# A nanobody against Helicobacter PurS

A glutamate stood out on a helix of PurS, a charged side chain on the same face as a methionine and an isoleucine. That helix and a neighbouring strand formed most of the site for a nanobody against this target, the PurS subunit of phosphoribosylformylglycinamidine synthase from an unclassified Helicobacter. All structures and binding effects described here were computed, and none was measured in a laboratory.

Target sequence: MIKVKIEVSTREGILDPEAKAIYTALLHIDDKVASLKKSTVFYIDLDVSCVNEANMKAIALCEELLVNLVIQDYKIEVLS

Starting nanobody: QVQLQESGGGLVQAGGSLRLSCAASGNDSVLLFMGWYRQAPGKERELVASISVTGYPAYADSVKGRFTISRDNAKNTVYLQMNSLKPEDTAVYYCAANQGVTIIYSPGSEEAYNYWGQGTQVTVSS

A model of the two together, with the target as the first chain:
């Protein structure tokens, strides 16, 4: 069993409407907030025996379901 | 230690074609991402195309429909087929690859790549 962390975020230069709405609301609380960015993090247990296989499966999951590759970036980290 | 060697650059007339190759050596593992960047004189280096270990490609808008990236995982080699070449494609083309503990997918970001080739000149004449 190998654990991976997958962080998904909107690509630089592309509008994230939810982040913009949160940022607008934050300005009503504290007008010194200069910017906001948010990410979605997945913690996944993979039934595999090595790091290379874990990375390949995690990439496939991002490409098939977890990430909209047109507008989003991802980051994969093997946790052990 | 991964070493990247580009080939296939040269001089070609506008409307012509070139095929670039980049072979990786020094590692038995399949590279998770490979790609091509280019740098014209006086400009920042920019993404041309990238391809994941599963074969999923990404392209810069300026080359979509004209360039095709592919890879041969058994040879750890990436190819760039460049068709309908234009003078603005003139640049040094760099091969890049990722073989690390942390994987970053961010097209256009050089941070995602930890190995770089020496570059090959592509010149497109009018």
């Amino acid at each position: 069993m190998i654990k991976v962390k997958i962080e998904v975020s909107t690509r630089e230069g592309i509008l994230d409407p939810e982040a913009k709405a949160i940022y607008t609301a934050l300005l009503h609380i504290d007008d010194k907030v200069a910017s906001l960015k948010k990410s979605t993090v997945f913690y996944i247990d993979l039934d595999v025996s090595c790091v290379n296989e874990a990375n390949m499966k995690a990439i496939a999951l991002c490409e098939e379901l977890l990430v909209n590759l047109v507008i989003q970036d991802y980051k994969i980290e093997v946790l052990s | 230690q991964v070493q990247l060697q580009e080939s296939g650059g040269g001089l070609v007339q506008a409307g012509g074609s070139l095929r670039l190759s980049c072979a990786a050596s020094g590692n038995d593992s399949v590279l998770l991402f490979m790609g091509w960047y280019r740098q014209a004189p006086g400009k920042e280096r920019e993404l041309v195309a990238s391809i994941s270990v599963t074969g999923y490609p990404a392209y810069a808008d300026s080359v979509k429909g004209r360039f095709t990236i592919s890879r041969d995982n058994a040879k750890n080699t990436v190819y760039l087929q460049m068709n309908s070449l234009k003078p603005e494609d003139t640049a040094v083309y760099y091969c890049a690859a990722n073989q690390g503990v942390t994987i970053i997918y961010s097209p256009g970001s050089e941070e995602a790549y930890n190995y770089w080739g020496q570059g090959t000149q592509v010149t497109v004449s009018s």

Numbering runs sequentially along each chain and follows no antibody scheme. At the start, the binder's CDR2 hydrogen-bonded to that glutamate, target E63, through S52 and T54. Binder L32 and F33 in CDR1 rested on target I59, and binder V53 on target M56. CDR3 ran along the target strand, pairing its backbone with Y74 and I76. Each trial mutated the best design so far, called the working design, and was compared with it.

## Trial 1: L to I at position 32, Y to F at position 105, P to L at position 107

Together, these mutations weakened the modelled interaction and were dropped. In CDR1, I32 kept the leucine's contact with target I59 but lost N55, and binder F33 came away from I59. In CDR3, F105 and L107 kept their predecessors' partners. A poorer fit against the helix may have been responsible, though no mutation was tested alone.

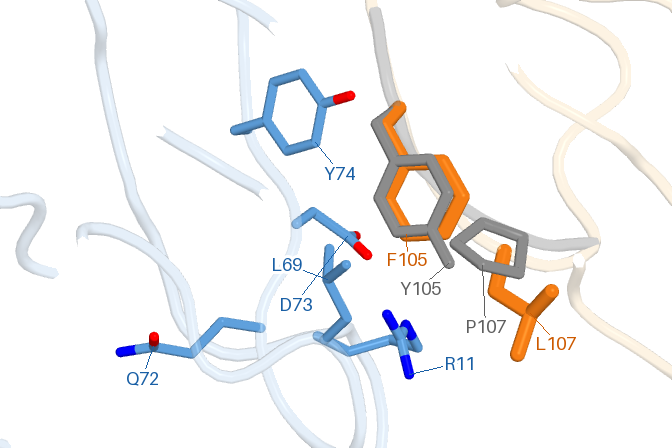
Y to F at position 105 and P to L at position 107 near target R11, L69 and Y74, with old side chains gray, new ones orange and target residues blue. Only one of the repeated predictions is pictured each time, with dashes for its possible hydrogen bonds; the text follows the consensus of the predictions, so the two can differ.

## Trial 2: V to T at position 30

Predicted binding improved, and T30 entered the working design. Like the valine, this CDR1 threonine only grazed target N52, although its hydroxyl plausibly suited that polar neighbour better. Elsewhere, binder T54 reached target A60 and CDR3 rearranged: I103 left target I76 for K75, I104 met target N55, and Y105 left target L69. The contact at position 30 did not itself explain the gain.

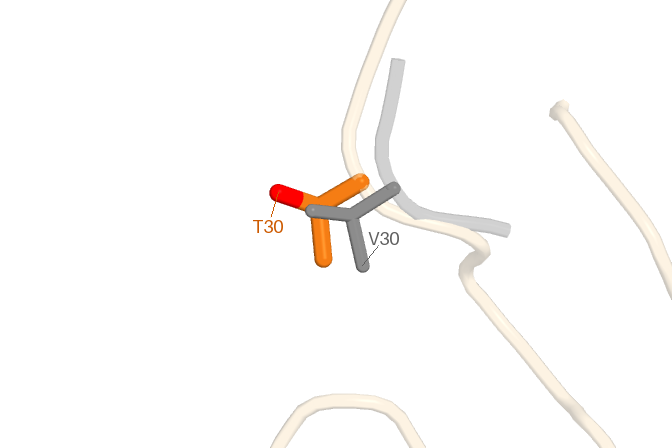
V to T at position 30, with no target residue close enough to be drawn.

## Trial 3: G to R at position 108

The arginine variant scored above the working design and replaced it. The CDR3 glycine had made no steady contact, whereas R108 lay against target R11. Their like charges would ordinarily repel, but arginines can stack their flat ends, and the added contact may have outweighed the repulsion.

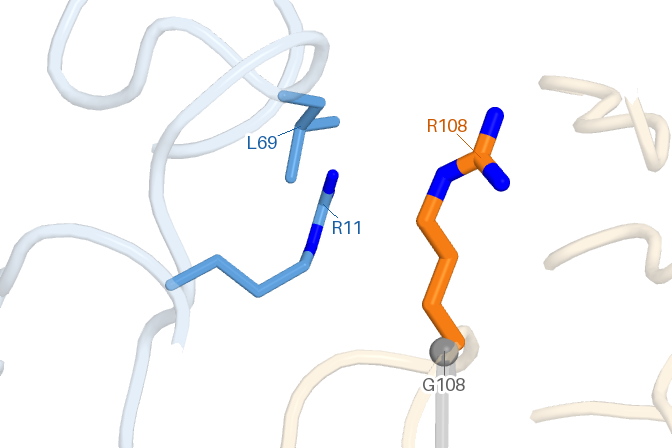
G to R at position 108, with target R11 and L69.

## Trial 4: I to V at position 104

Predicted binding was essentially unchanged, so I104 stayed. By now this CDR3 residue, rather than I103, paired with the backbone of target I76, suggesting that the loop had slipped along by one residue. Valine preserved that bond and the contacts with target N55 and I76, and also touched I59. Both side chains are β-branched and well suited to a strand.

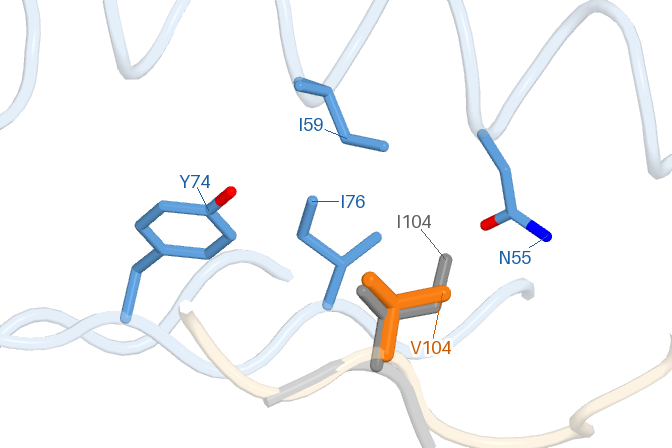
I to V at position 104, with target N55, I59, Y74 and I76.

## Trial 5: A to V at position 58

The modelled interaction got stronger, and V58 was carried forward. Alanine at this CDR2 position had no steady partner, while valine just reached target L69. A little more hydrophobic surface beside a leucine may have helped, but so faint a contact was a thin explanation.

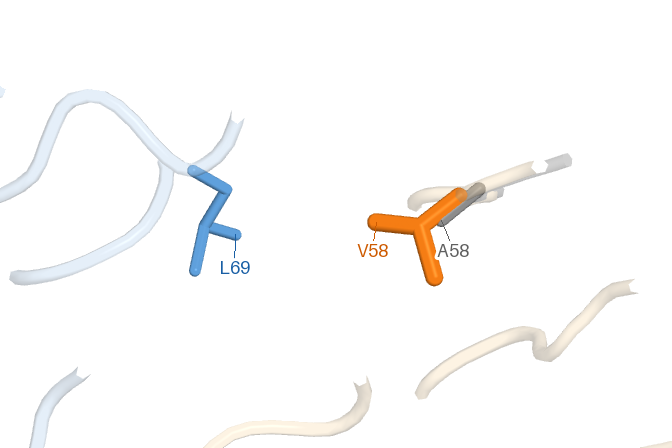
A to V at position 58, with target L69.

## Trial 6: S to V at position 106

This mutation was predicted to impair binding severely and was discarded. The CDR3 serine had hydrogen-bonded to target D73 and to the backbone of Y74, using both its hydroxyl and its main chain. Valine kept only a nonpolar contact with D73, and binder I104 lost its side-chain contact with target I76. Removing the hydroxyl probably loosened the pairing between the strands.

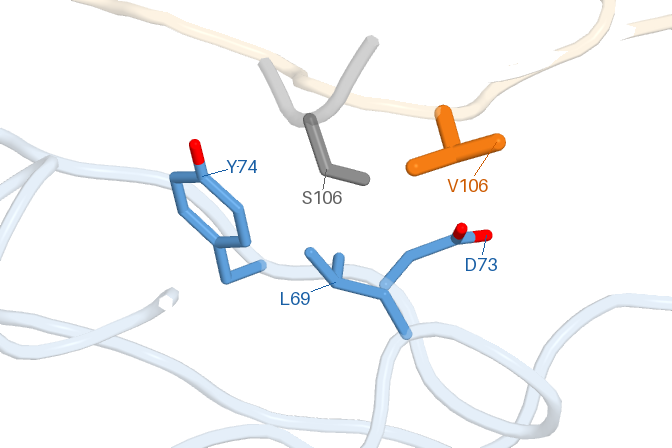
S to V at position 106, with target L69, D73 and Y74.

## Trial 7: S to D at position 29

Aspartate scored about level with serine, which remained in the working design. The CDR1 serine had only brushed target N52. D29 sat more fully against it but formed no hydrogen bond, and the closer contact brought no evident benefit.

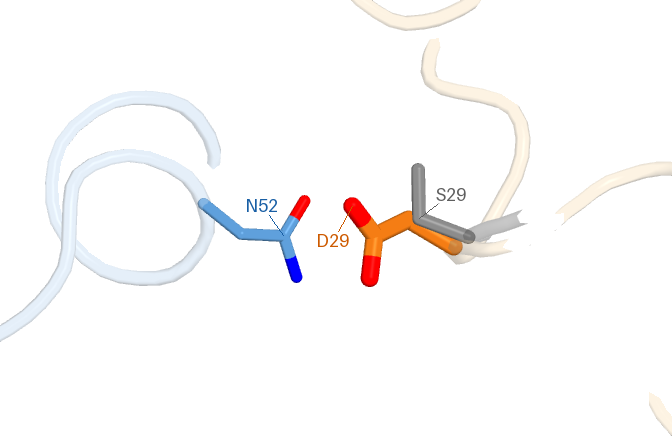
S to D at position 29, with target N52.

## Trial 8: P to I at position 57, G to A at position 100, V to G at position 101

Predicted binding improved, and all three mutations joined the working design. None of the old residues had steady target contacts, and neither did I57 in CDR2. In CDR3, however, A100 settled against target N52 and N55, and the backbone of G101 hydrogen-bonded to N55.

Binder T30 now bonded to target N52 through both hydroxyl and backbone, and binder T102 paired with the backbone of target V78. Contacts from binder T54 to target A60 and from binder I103 to target E77 were lost. The loops seemed to fit the helix more snugly, but the credit could not be divided among the mutations.

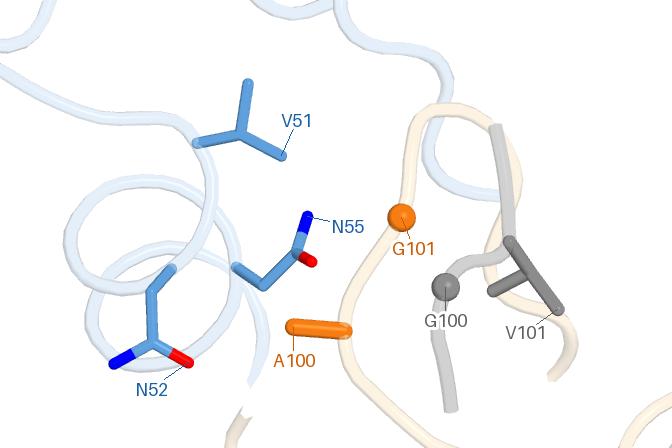
G to A at position 100 and V to G at position 101, with target V51, N52 and N55 and the old binder laid onto the new pose.

## Trial 9: S to I at position 106

The modelled interaction became much weaker, so S106 was kept. Unlike valine, isoleucine preserved the backbone pairing with target Y74. It also reached target L69, and binder R108 gained a salt bridge to target D73, although binder P107 left Y74. Both replacements lacked the serine's side-chain hydrogen bonds and added branched bulk, which suggested a need for a small, polar residue here.

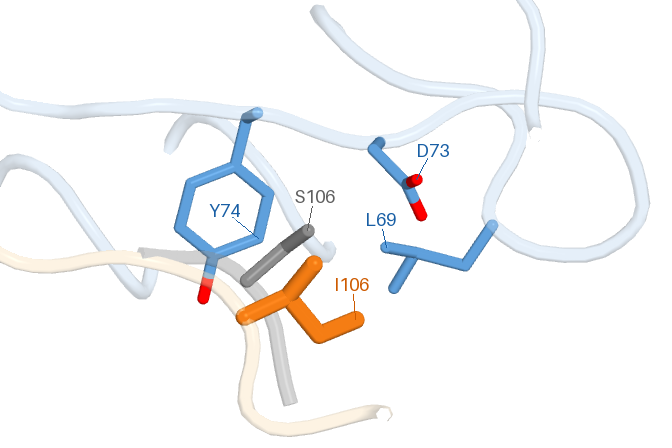
S to I at position 106, with target L69, D73 and Y74.

## Trial 10: Y to F at position 56

Predicted binding hardly moved, and the tyrosine stayed. Either ring at this CDR2 position lay against target E63 and L69. The ring therefore appeared to supply the contact, with little contribution from the hydroxyl.

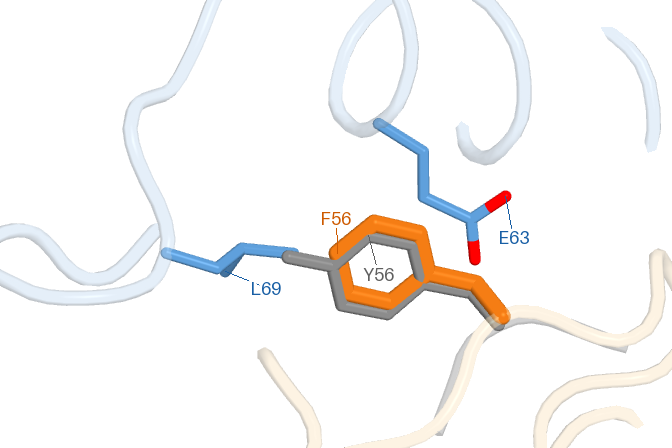
Y to F at position 56, with target E63 and L69.

## Trial 11: A to L at position 100

Leucine scored far below the working design and was not adopted. It touched target N52 and N55, as alanine had, but binder T30 lost its hydrogen bonds to N52 and binder L32 lost N55. Binder I104 gained a contact with target I59. The larger side chain probably wedged CDR1 away from the helix.

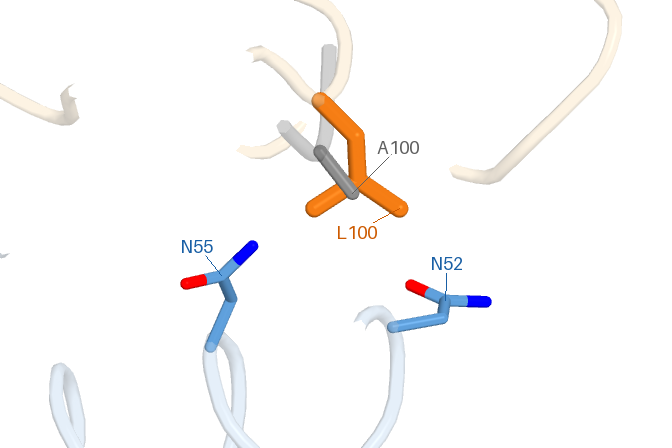
A to L at position 100, with target N52 and N55.

## Trial 12: L to P at position 32, S to N at position 52, Y to E at position 56

Predicted binding was greatly reduced, and the set was rejected. Binder P32 kept target I59 but exchanged N55 for M56, while the binder's new N52 still hydrogen-bonded to target E63. Binder E56 gave up the ring's contacts and placed a negative charge near target E63 and E64. Binder T30 and T54 lost their hydrogen bonds, and new CDR3 contacts did not compensate. Charge repulsion was a plausible cause, but it could not be separated from the other changes.

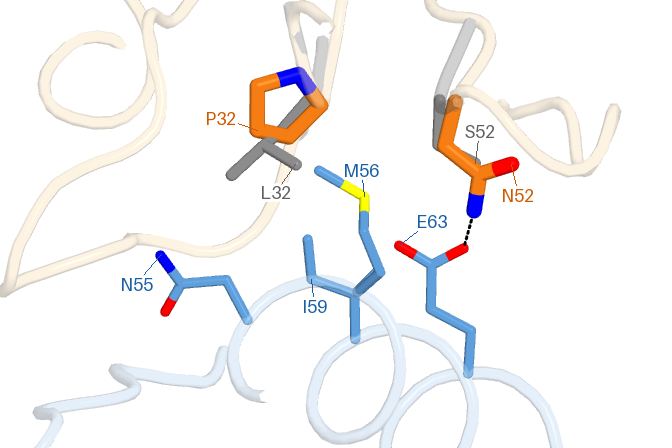
L to P at position 32 and S to N at position 52, with target N55, M56, I59 and E63.

## Trial 13: Y to G at position 105

Glycine made the modelled interaction far weaker, and Y105 was retained. The CDR3 tyrosine had rested against target K75, whereas glycine only skimmed Y74. Binder P107 gained a contact with target L69. The mutation removed the cover over the lysine's long side chain and probably made the paired strand more flexible.

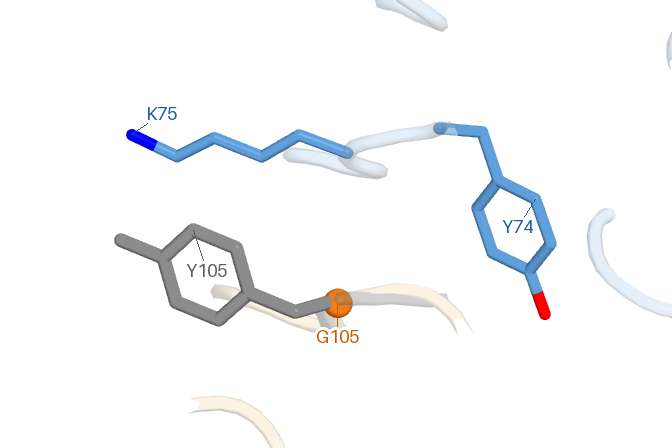
Y to G at position 105, with target Y74 and K75.

## Trial 14: Y to A at position 105

Alanine was predicted to impair binding, though less than glycine, and was also dropped. It made only glancing contact with target Y74 and K75. Its methyl group may have restrained the backbone somewhat, but apparently could not replace a ring lying against the lysine.

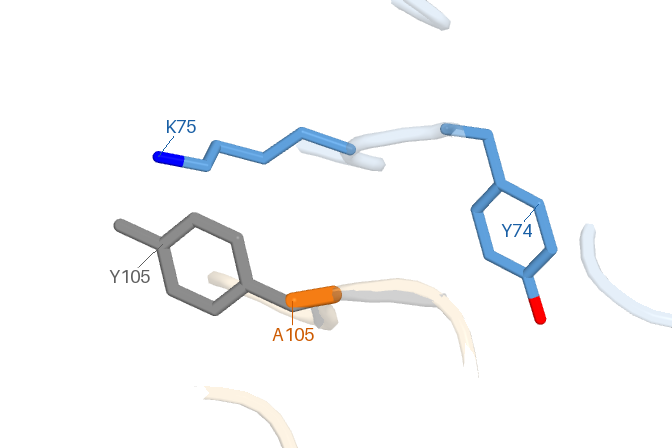
Y to A at position 105, with target Y74 and K75.

## Trial 15: T to F at position 102

The variant scored about the same as the working design, which kept T102. This CDR3 residue had engaged target V78 through its backbone. Phenylalanine preserved that bond and added hydrophobic contacts with target V51 and V78, without a clear predicted gain.

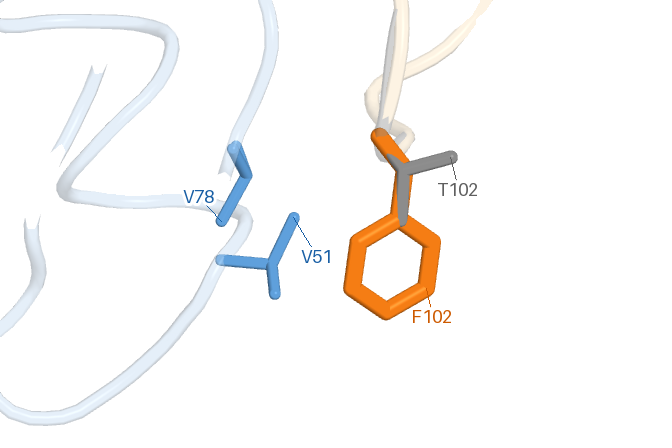
T to F at position 102, with target V51 and V78.

## Trial 16: T to V at position 102

Valine left predicted binding about where it was and was not carried forward. It too kept the backbone bond to target V78. With threonine, phenylalanine and valine performing alike, the main chain seemed to be what counted here.

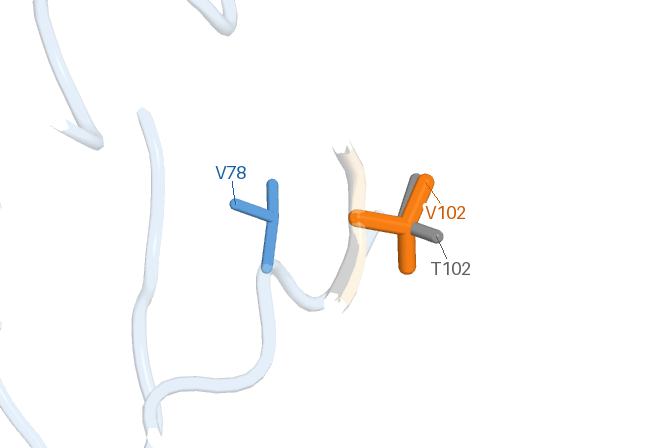
T to V at position 102, with target V78.

## Trial 17: A to N at position 100

Predicted binding was reduced, so A100 remained. Asparagine touched target V51 and N52 and hydrogen-bonded to N55, while binder T54 and I104 gained contacts with the helix. Yet, as with leucine, binder T30 lost its bonds to target N52 and binder L32 left target N55. The new hydrogen bond may have softened the penalty, but both larger residues appeared to crowd CDR1.

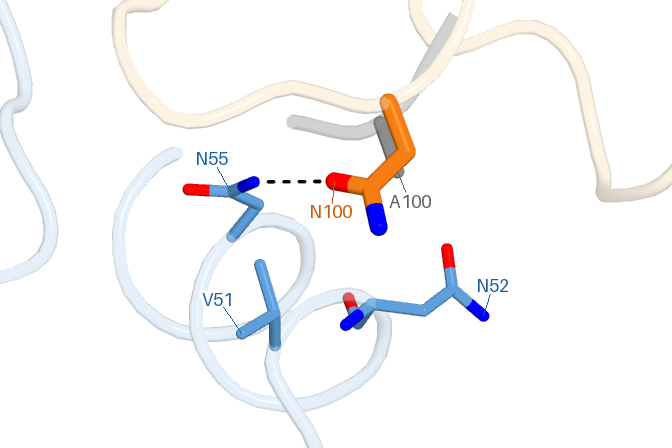
A to N at position 100, with target V51, N52 and N55.

## The final design

The best design overall came from trial 8 and carried T30, I57, V58, A100, G101 and R108. It scored far above the starting nanobody, with a confidently predicted interface.

Final sequence: QVQLQESGGGLVQAGGSLRLSCAASGNDSTLLFMGWYRQAPGKERELVASISVTGYIVYADSVKGRFTISRDNAKNTVYLQMNSLKPEDTAVYYCAANQAGTIIYSPRSEEAYNYWGQGTQVTVSS

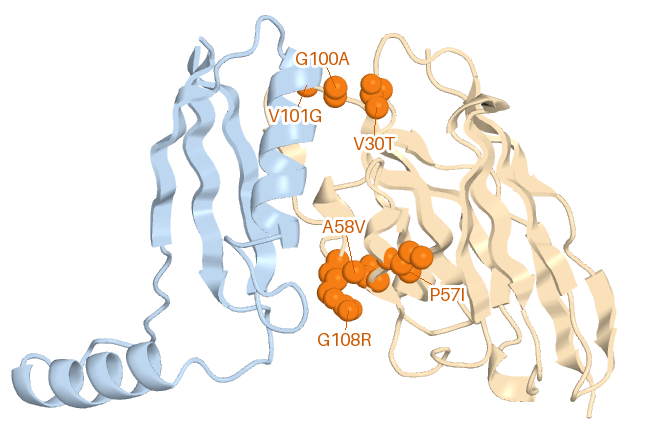
The whole final complex, with the target pale blue, the binder pale orange and side chains that differ from the start as orange spheres.

## What this target wants from a binder

The predictions favored a CDR3 paired with the target strand, with binder positions 102, 104 and 106 bonding to the backbones of target V78, I76 and Y74. Position 102 tolerated varied side chains, and 104 accepted isoleucine or valine. Position 106 did best with serine, whose hydroxyl reached target D73, and 105 with a large ring against target K75. Arginine at 108 was favored despite the nearby target R11.

On the helix, the predictions favored a small residue at binder position 100, in a design where T30 and G101 bonded to target N52 and N55. Hydrophobic binder L32, F33 and V53 covered target I59 and M56, while binder S52 and T54 offered hydroxyls to target E63. Near target L69, either tyrosine or phenylalanine served at binder position 56, and valine was preferred to alanine at 58.

The changes to avoid, by these predictions, were branched hydrophobic residues at binder position 106, tiny ones at 105 and anything as large as leucine or asparagine at 100. A negative charge at 56 and replacements for L32 were also suspect, although both were tried only alongside other mutations.